# Tuning an antibody against a helix-turn-helix regulator

The surface covered by this antibody Fv is a patchwork of helix and loop, with hydrophobic side chains set among charged and polar ones. It belongs to a helix-turn-helix transcriptional regulator from Bacillales, possibly one domain of a larger protein.

Target sequence: MKNEALITARKNNGLTQEKLALKLEYSKATVSNWENGYSNPSLSDAFKVSEILNEDINVLFSDLKVQVQCTSSFLSNSEAI

Starting Fv: VH: EVQLVESGGGLVQPGGSLRLSCAASGFTLSSRSMHWVRQAPGKGLEWVSAILMFTGSTYYADSVKGRFTISRDNSKNTLYLQMNSLRAEDTAVYYCARFMSDYFTRSRGLDVWGQGTLVTVSS VL: DIQMTQSPSSLSASVGDRVTITCQASQDIRKYLNWYQQKPGKAPKLLIYDASKLQTGVPSRFSGSGSGTDFTFTISSLQPEDIATYYCQQSNNYPFTFGQGTKVEIK

This is the structural model for those sequences.
Amino acid sequence: MKNEALITARKNNGLTQEKLALKLEYSKATVSNWENGYSNPSLSDAFKVSEILNEDINVLFSDLKVQVQCTSSFLSNSEAI
Amino acid sequence: EVQLVESGGGLVQPGGSLRLSCAASGFTLSSRSMHWVRQAPGKGLEWVSAILMFTGSTYYADSVKGRFTISRDNSKNTLYLQMNSLRAEDTAVYYCARFMSDYFTRSRGLDVWGQGTLVTVSS
Amino acid sequence: DIQMTQSPSSLSASVGDRVTITCQASQDIRKYLNWYQQKPGKAPKLLIYDASKLQTGVPSRFSGSGSGTDFTFTISSLQPEDIATYYCQQSNNYPFTFGQGTKVEIK
Repeated sequence: MKNEALITARKNNGLTQEKLALKLEYSKATVSNWENGYSNPSLSDAFKVSEILNEDINVLFSDLKVQVQCTSSFLSNSEAI
Repeated sequence: EVQLVESGGGLVQPGGSLRLSCAASGFTLSSRSMHWVRQAPGKGLEWVSAILMFTGSTYYADSVKGRFTISRDNSKNTLYLQMNSLRAEDTAVYYCARFMSDYFTRSRGLDVWGQGTLVTVSS
Repeated sequence: DIQMTQSPSSLSASVGDRVTITCQASQDIRKYLNWYQQKPGKAPKLLIYDASKLQTGVPSRFSGSGSGTDFTFTISSLQPEDIATYYCQQSNNYPFTFGQGTKVEIK
């Protein structure tokens, strides 16, 4: 199933898949696989995408909503270490 | 006390270069996205550039793209704007500003501003 | 780029008057519009973020509303210290963009 929210947000930011991948330091194929539903980003990568696209992570990756709420403390703790 | 202090402004000839600094205190610079905003004399505010807190990704206004480079030095808690190939229309007060968003807060305002530093580009 | 148009460009009002400034975006920016106050010779100060949220320490006479493309900033009872230029700014998409400003003066 295509991730239309991710595709729309990327296009609204004027980014090709390649330009988004470059900002993330990943391949175009990785971004393409996320958009086409062939793979899911890690939680860390989802936060990076959310920041780059200036969009709520829950809008971009609705399937991660419960995990994001549970792991927000995780990102804070990781930075504290 | 959260504070931003710009420096490095001055008079420069067209085609010249300057590097602006923005020293942050009271917070860790890398914990927030940071922005540059400028204001030409008697004119309105113009957004210039941003560096994002988590990724370090950068964005630029079209008017400065290719000429200006935003960067930060986390060990000095300092934001920079390298300005090359300066033009008369770059004459402005340059402000650094802090973005409200962090890992937990998604609010999108610029909540802390420095006092500004004047850049004058003139023959 | 998203163009932001403020109205009016300037206004003059008496102490105690209700002042309204509008801001229109060239495309849908949802709620991601901020309002700043800039007094002469000073840096801008954030008053309202995300269309309607009052920044800490900002007097309650300041308010904001709107979503989509049409936004309103209101000073319910103008005070002498409110002489300033007010700017709207969208933060929905990079590049962020400001309105041209509204100069508010006391009669």

All structures here, and every gain, loss or tie, were computed rather than measured. Each round mutated the best design so far, called the reference. Binder residues are marked VH or VL and numbered sequentially along each chain; unmarked residues belong to the target.

Round 1. VH F99L + R108K made two conservative swaps in CDR-H3. The starting Fv could not be placed reliably on the target, so neither old residue had known contacts. The pair was expected to make little difference. The variant also lacked a dependable pose, and the starting design remained the reference.

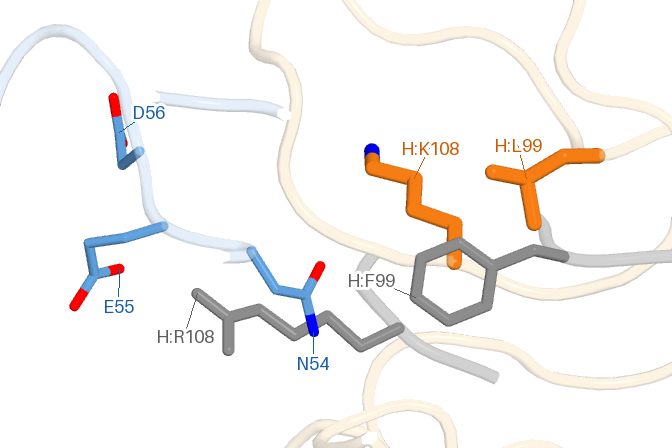
VH F99L + R108K near target Asn54, Glu55 and Asp56, with old side chains gray, new ones orange and target residues blue. Dashes in these pictures mark polar contacts in a single prediction; the discussion ignores those that don't recur across predictions.

Round 2. VH F54Y + VL R30Y put tyrosines in CDR-H2 and CDR-L1, again at positions with no established contacts. This was a poorer predicted binder and was dropped. Its placement stayed uncertain, leaving no structural explanation.

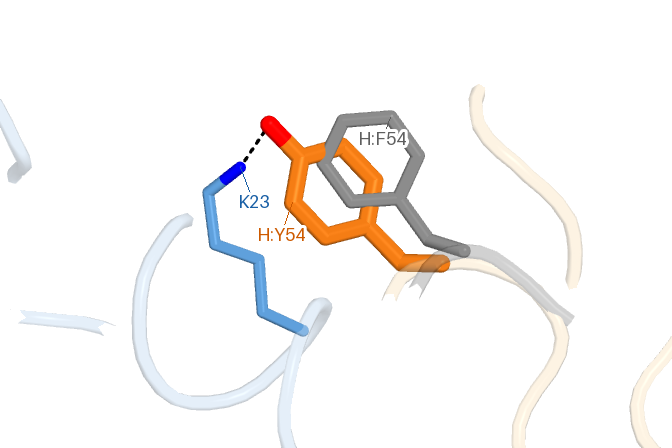
VH F54Y and target Lys23, with the earlier binder overlaid on the variant's pose.

Round 3. VH F54L + S57L + R108N changed two CDR-H2 residues and one in CDR-H3, none with known partners. The result was a far better predicted binder and became the reference. A credible pose emerged: VH Leu54 rested on Phe47 and Lys48, its backbone hydrogen-bonded to Glu51, while VH Leu57 lay against Lys23 and Ile52. VH Asn108 grazed Asn54. Leucine plausibly suited these hydrophobic side chains and lysine stems, though the three mutations shared the credit.

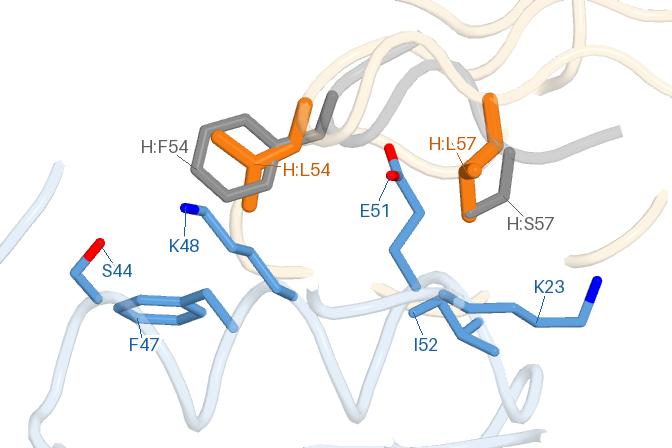
VH F54L + S57L beside target Lys23, Phe47, Lys48, Glu51 and Ile52.

Round 4. VH F99L + F104L + R106V all fell in CDR-H3. VH Phe99 had brushed Asn54, and VH Phe104 had sat on Phe47, Val68 and Ser72. VH Arg106 had run along Asn54, Glu55 and Asp56, with a backbone hydrogen bond to the last. The combination was expected to hurt and was discarded. VH Leu104 no longer reached Phe47, and VH Val106 lost Asp56. New hydrogen bonds to Asn54 elsewhere apparently could not repay the shorter side chains.

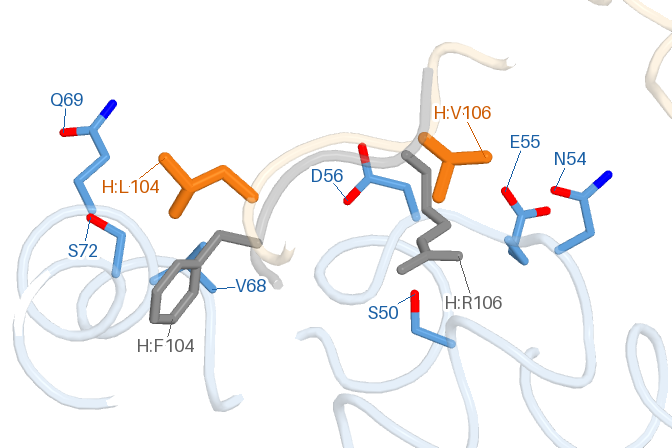
VH F104L + R106V with target Asn54, Glu55, Asp56, Val68 and Ser72.

Round 5. VH F104L + VL R30T paired the same replacement of VH Phe104, which covered Phe47, Val68 and Ser72, with a CDR-L1 change. VL Arg30 had formed a salt bridge with Glu55 and hydrogen bonds to Asn12 and the Leu53 backbone. A far poorer predicted binder resulted, and the reference stood. No reliable pose remained. Since VH Leu104 had allowed one in round 4, losing the arginine's charge and reach probably contributed.

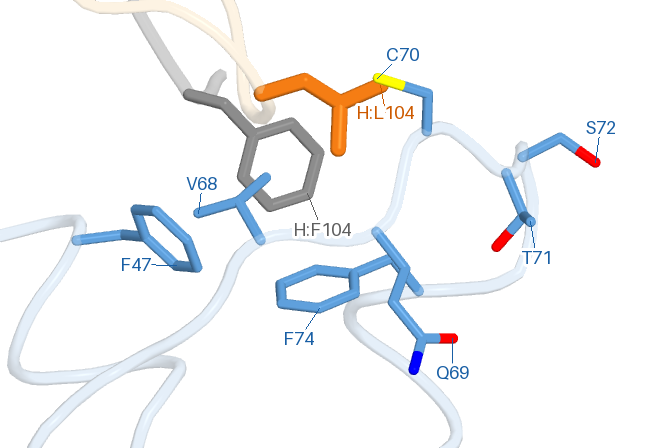
VH F104L among target Phe47, Val68 and Ser72.

Round 6. VH M53A + VL Y32R replaced a CDR-H2 methionine whose backbone bonded to Glu51 and a CDR-L1 tyrosine that hydrogen-bonded to Glu55. These were expected to help, and both were carried forward. VH Ala53 kept the backbone bond. VL Arg32 made a salt bridge with Glu55 and bonded to the Asn54 backbone, while VH Asn108 gained a hydrogen bond to Asn54. A few VL bonds elsewhere disappeared, but positive charge beside an acidic loop offered a likely explanation for the net gain.

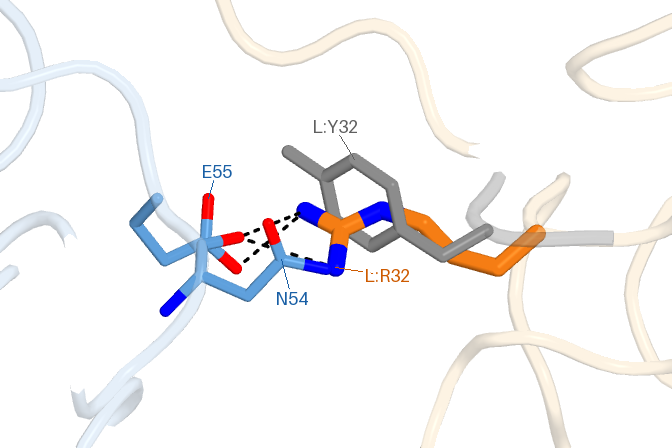
VL Y32R next to target Asn54 and Glu55.

Round 7. VH F27R + L54S altered a CDR-H1 phenylalanine with no lasting target contact and the leucine lying on Phe47 and Lys48. The pair was expected to hurt badly and was not kept. VH Ser54 preserved the backbone bond to Glu51 but gave up the packing, the most visible cause. VH Arg27 found no partner, and might also have unsettled its own loop.

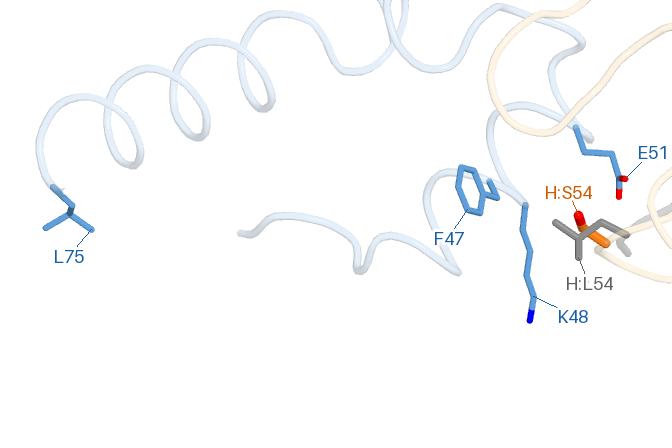
VH L54S facing target Phe47, Lys48 and Glu51.

Round 8. VH Y59K + VL S91R introduced positive charges in CDR-H2 and CDR-L3, where the old residues had only skimmed Lys23 and Asn54, respectively. The reference held, as the variant was a poorer predicted binder. VH Lys59 made no stable contact, and VL Arg91 bonded to Asn54 through its backbone. The pose moved, and VH Arg106 lost its packing along Asn54, Glu55 and Asp56. Perhaps the larger VL residue did not fit.

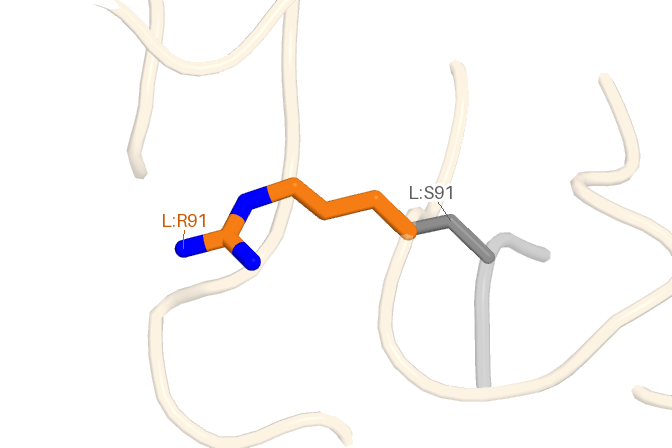
VL S91R, with no target residue near enough to be drawn.

Round 9. VH Y103N + VL S91Y changed a CDR-H3 tyrosine resting on Phe47 and Ser76, along with the serine at the edge of Asn54. This made a far poorer predicted binder, which was set aside. VH Asn103 traded its packing for a hydrogen bond to Ser50. VL Tyr91 made a backbone bond to Asn54, but the pose shifted again and VH Asn108 lost its own bond there. Both uncovering Phe47 and crowding VL position 91 may have cost something.

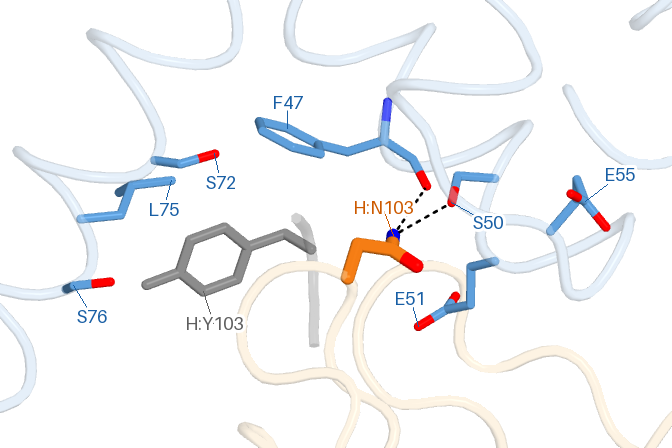
VH Y103N with target Phe47, Ser50 and Ser76.

Round 10. VH D102N + Y103L neutralized a CDR-H3 aspartate that had no regular partner and again replaced the tyrosine on Phe47 and Ser76. A better predicted binder came out, and it took over as the reference. VH Leu103 stayed on Phe47, and VH Phe104 extended to Leu75. Set against round 9, this suggested that position 103 needed hydrophobic character more than a ring. VH Asn102 stayed off the target, though removing a negative charge near an acidic surface might have contributed.

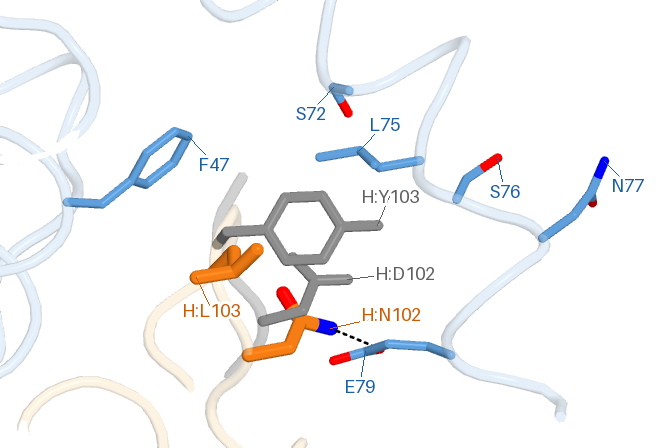
VH D102N + Y103L near target Phe47, Leu75 and Ser76.

Round 11. In VH T55S + VL N93Q, the outgoing CDR-H2 threonine had packed against Lys48 and Ile52 and bonded to Glu51 through both backbone and side chain. The CDR-L3 asparagine had bonded to the Asn12 backbone. Together the mutations were expected to hurt, so the reference was unchanged. VH Ser55 retained the Glu51 bonds but lost the packing, presumably for want of threonine's methyl group. VL Gln93 merely brushed Asn12, Asn13 and Gly14.

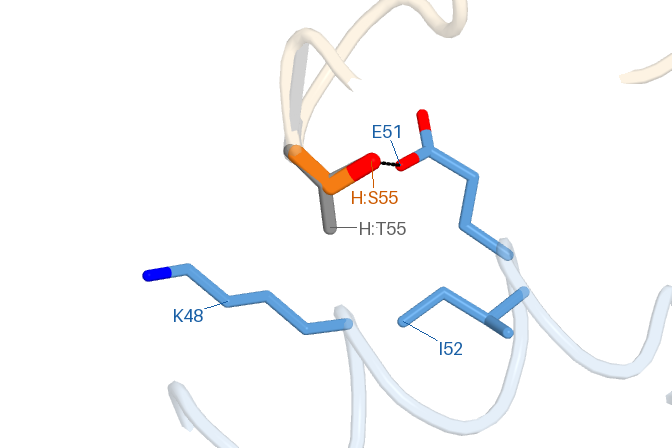
VH T55S beside target Lys48, Glu51 and Ile52.

Round 12. VH F99E + VL N93Q again replaced the asparagine bonded to Asn12, this time with a change to the phenylalanine that grazed Asn54. The pair was expected to help and entered the reference. Neither new residue held a target contact, so the interface did not readily explain the gain. The effect may have been indirect: VH Arg106 picked up packing on Glu51 and a backbone bond to Asp56, although VH Phe104 left Leu75. Tolerance of VL N93Q here pointed to VH T55S as the trouble in round 11.

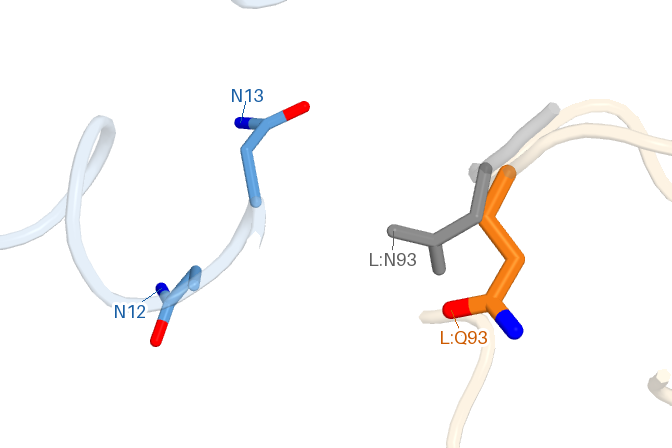
VL N93Q near target Asn12 and Asn13.

Round 13. VH T28Y + L54N + F104W spanned all three VH CDRs. The threonine had lightly touched Ile81, the leucine had covered Phe47 and Lys48, and the phenylalanine had met Phe47, Val68 and Ser72. The variant, a far poorer predicted binder, went no further. VH Tyr28 packed on Ile81, VH Asn54 turned to Glu51, and VH Trp104 lay against Ile57, Asn58, Lys65 and Val68. Despite new hydrogen bonds, positions 54 and 104 had both abandoned Phe47, a likely source of the loss.

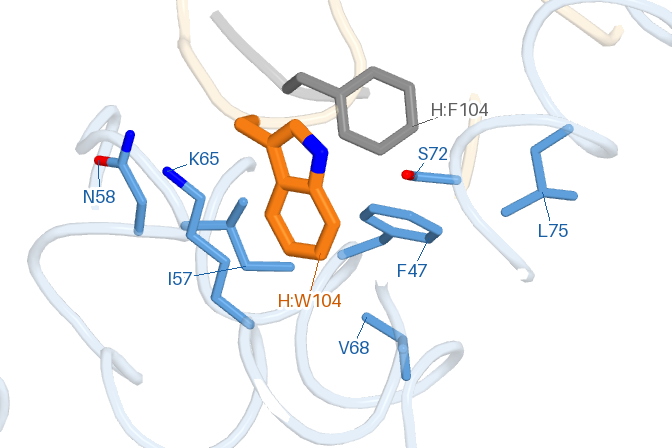
VH F104W among target Phe47, Ile57, Asn58, Lys65 and Val68.

Round 14. VH T105A + N108G trimmed two CDR-H3 residues, one just reaching Asp56 and the other hydrogen-bonded to Asn54. They were expected to hurt considerably and were left behind. VH Ala105 still grazed Asp56, but VH Gly108 lost its contact. VH Phe104 also came off Phe47, and VL Arg32 stopped packing on Asn54. Glycine may have loosened the loop as well as removing a bond.

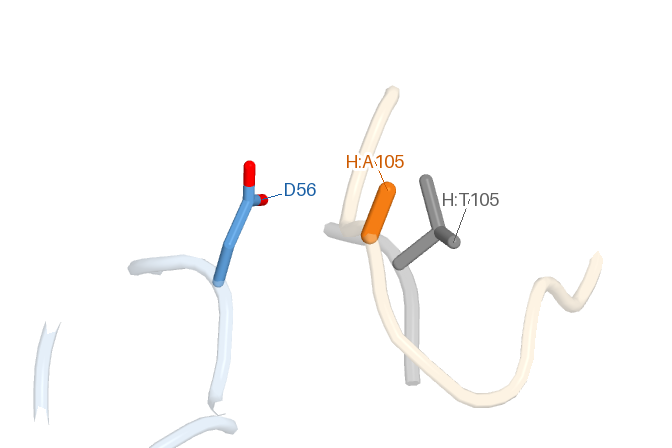
VH T105A next to target Asp56.

Round 15. VH L52S + L54Y replaced two CDR-H2 leucines, the first lying on Glu51 and the second on Phe47 and Lys48. This proved a poorer predicted binder and did not displace the reference. Both positions kept their contacts, and VH Tyr54 added a hydrogen bond to Ser44, but VH Leu57 slipped off Lys23. The cause was unclear; a bulkier ring or a smaller neighbor could have altered how the loop sat.

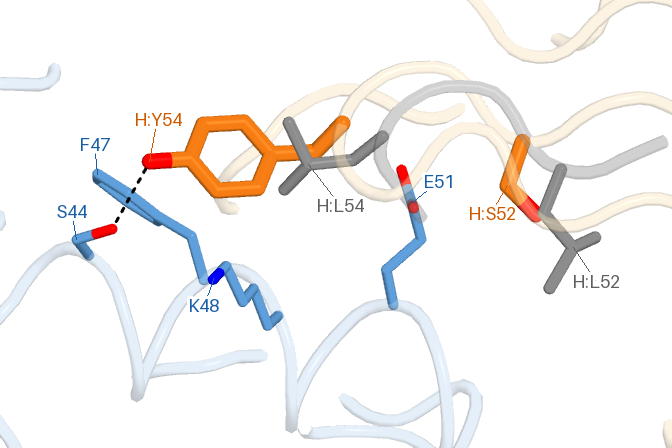
VH L52S + L54Y with target Ser44, Phe47, Lys48 and Glu51.

Round 16. VH T28H + L52D + L54S changed the threonine near Ile81 and the same leucines on Glu51, Phe47 and Lys48. The set was expected to hurt severely and was rejected. The variant could no longer be positioned with confidence. Serine had already shed the packing at position 54 in round 7, and an aspartate beside Glu51 plausibly added repulsion.

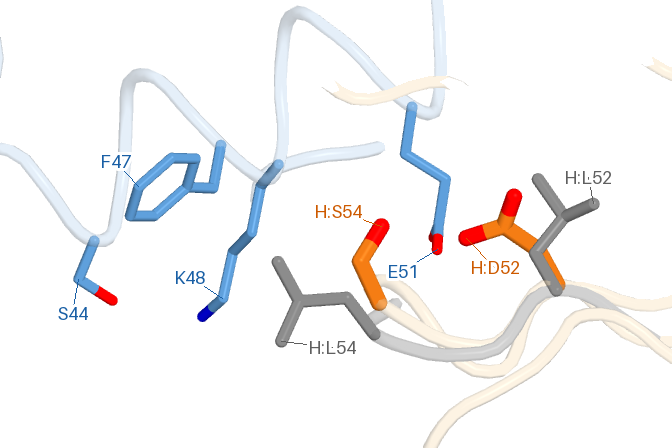
VH L52D + L54S near target Phe47, Lys48 and Glu51, with the variant overlaid on the reference pose.

The best design overall came from round 12, a far better predicted binder than the start, with a confidently modelled interface. It carried VH M53A + F54L + S57L + F99E + D102N + Y103L + R108N and VL Y32R + N93Q.

Final Fv: VH: EVQLVESGGGLVQPGGSLRLSCAASGFTLSSRSMHWVRQAPGKGLEWVSAILALTGLTYYADSVKGRFTISRDNSKNTLYLQMNSLRAEDTAVYYCAREMSNLFTRSNGLDVWGQGTLVTVSS VL: DIQMTQSPSSLSASVGDRVTITCQASQDIRKRLNWYQQKPGKAPKLLIYDASKLQTGVPSRFSGSGSGTDFTFTISSLQPEDIATYYCQQSNQYPFTFGQGTKVEIK

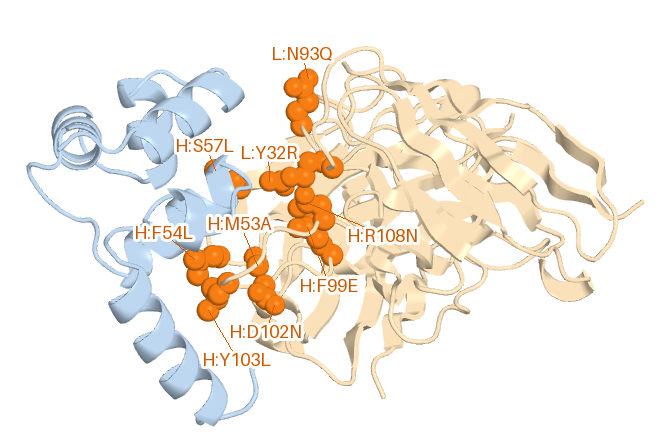
The final complex, with the target pale blue, the binder pale orange and side chains that differ from the start as orange spheres.

What did this target want? Mutations always came in groups, so single-position lessons remain inferences. On the helical surface, the predictions favored hydrophobic cover for Phe47 from VH Leu54, Leu103 and Phe104, with VH Thr55 and Leu57 against Ile52 and the neighboring lysines. Glu51 was held by VH Leu52, the Thr55 hydroxyl and the backbone of VH residues 53 to 55.

At the loop from Asn54 to Asp56, they favored positive charge and hydrogen bonding: VL Arg30 and Arg32 paired with Glu55, VH Arg106 stretched along the loop, and VH Asn108 bonded to Asn54.

The predictions disfavored small polar residues over Phe47, aromatics at VH 54, leucine or tryptophan at VH 104, bulk at VL 91, and shortening VH Leu52, Thr55, Arg106, Asn108 or VL Arg30. Extra hydrogen bonds did not rescue designs that gave up their packing on Phe47.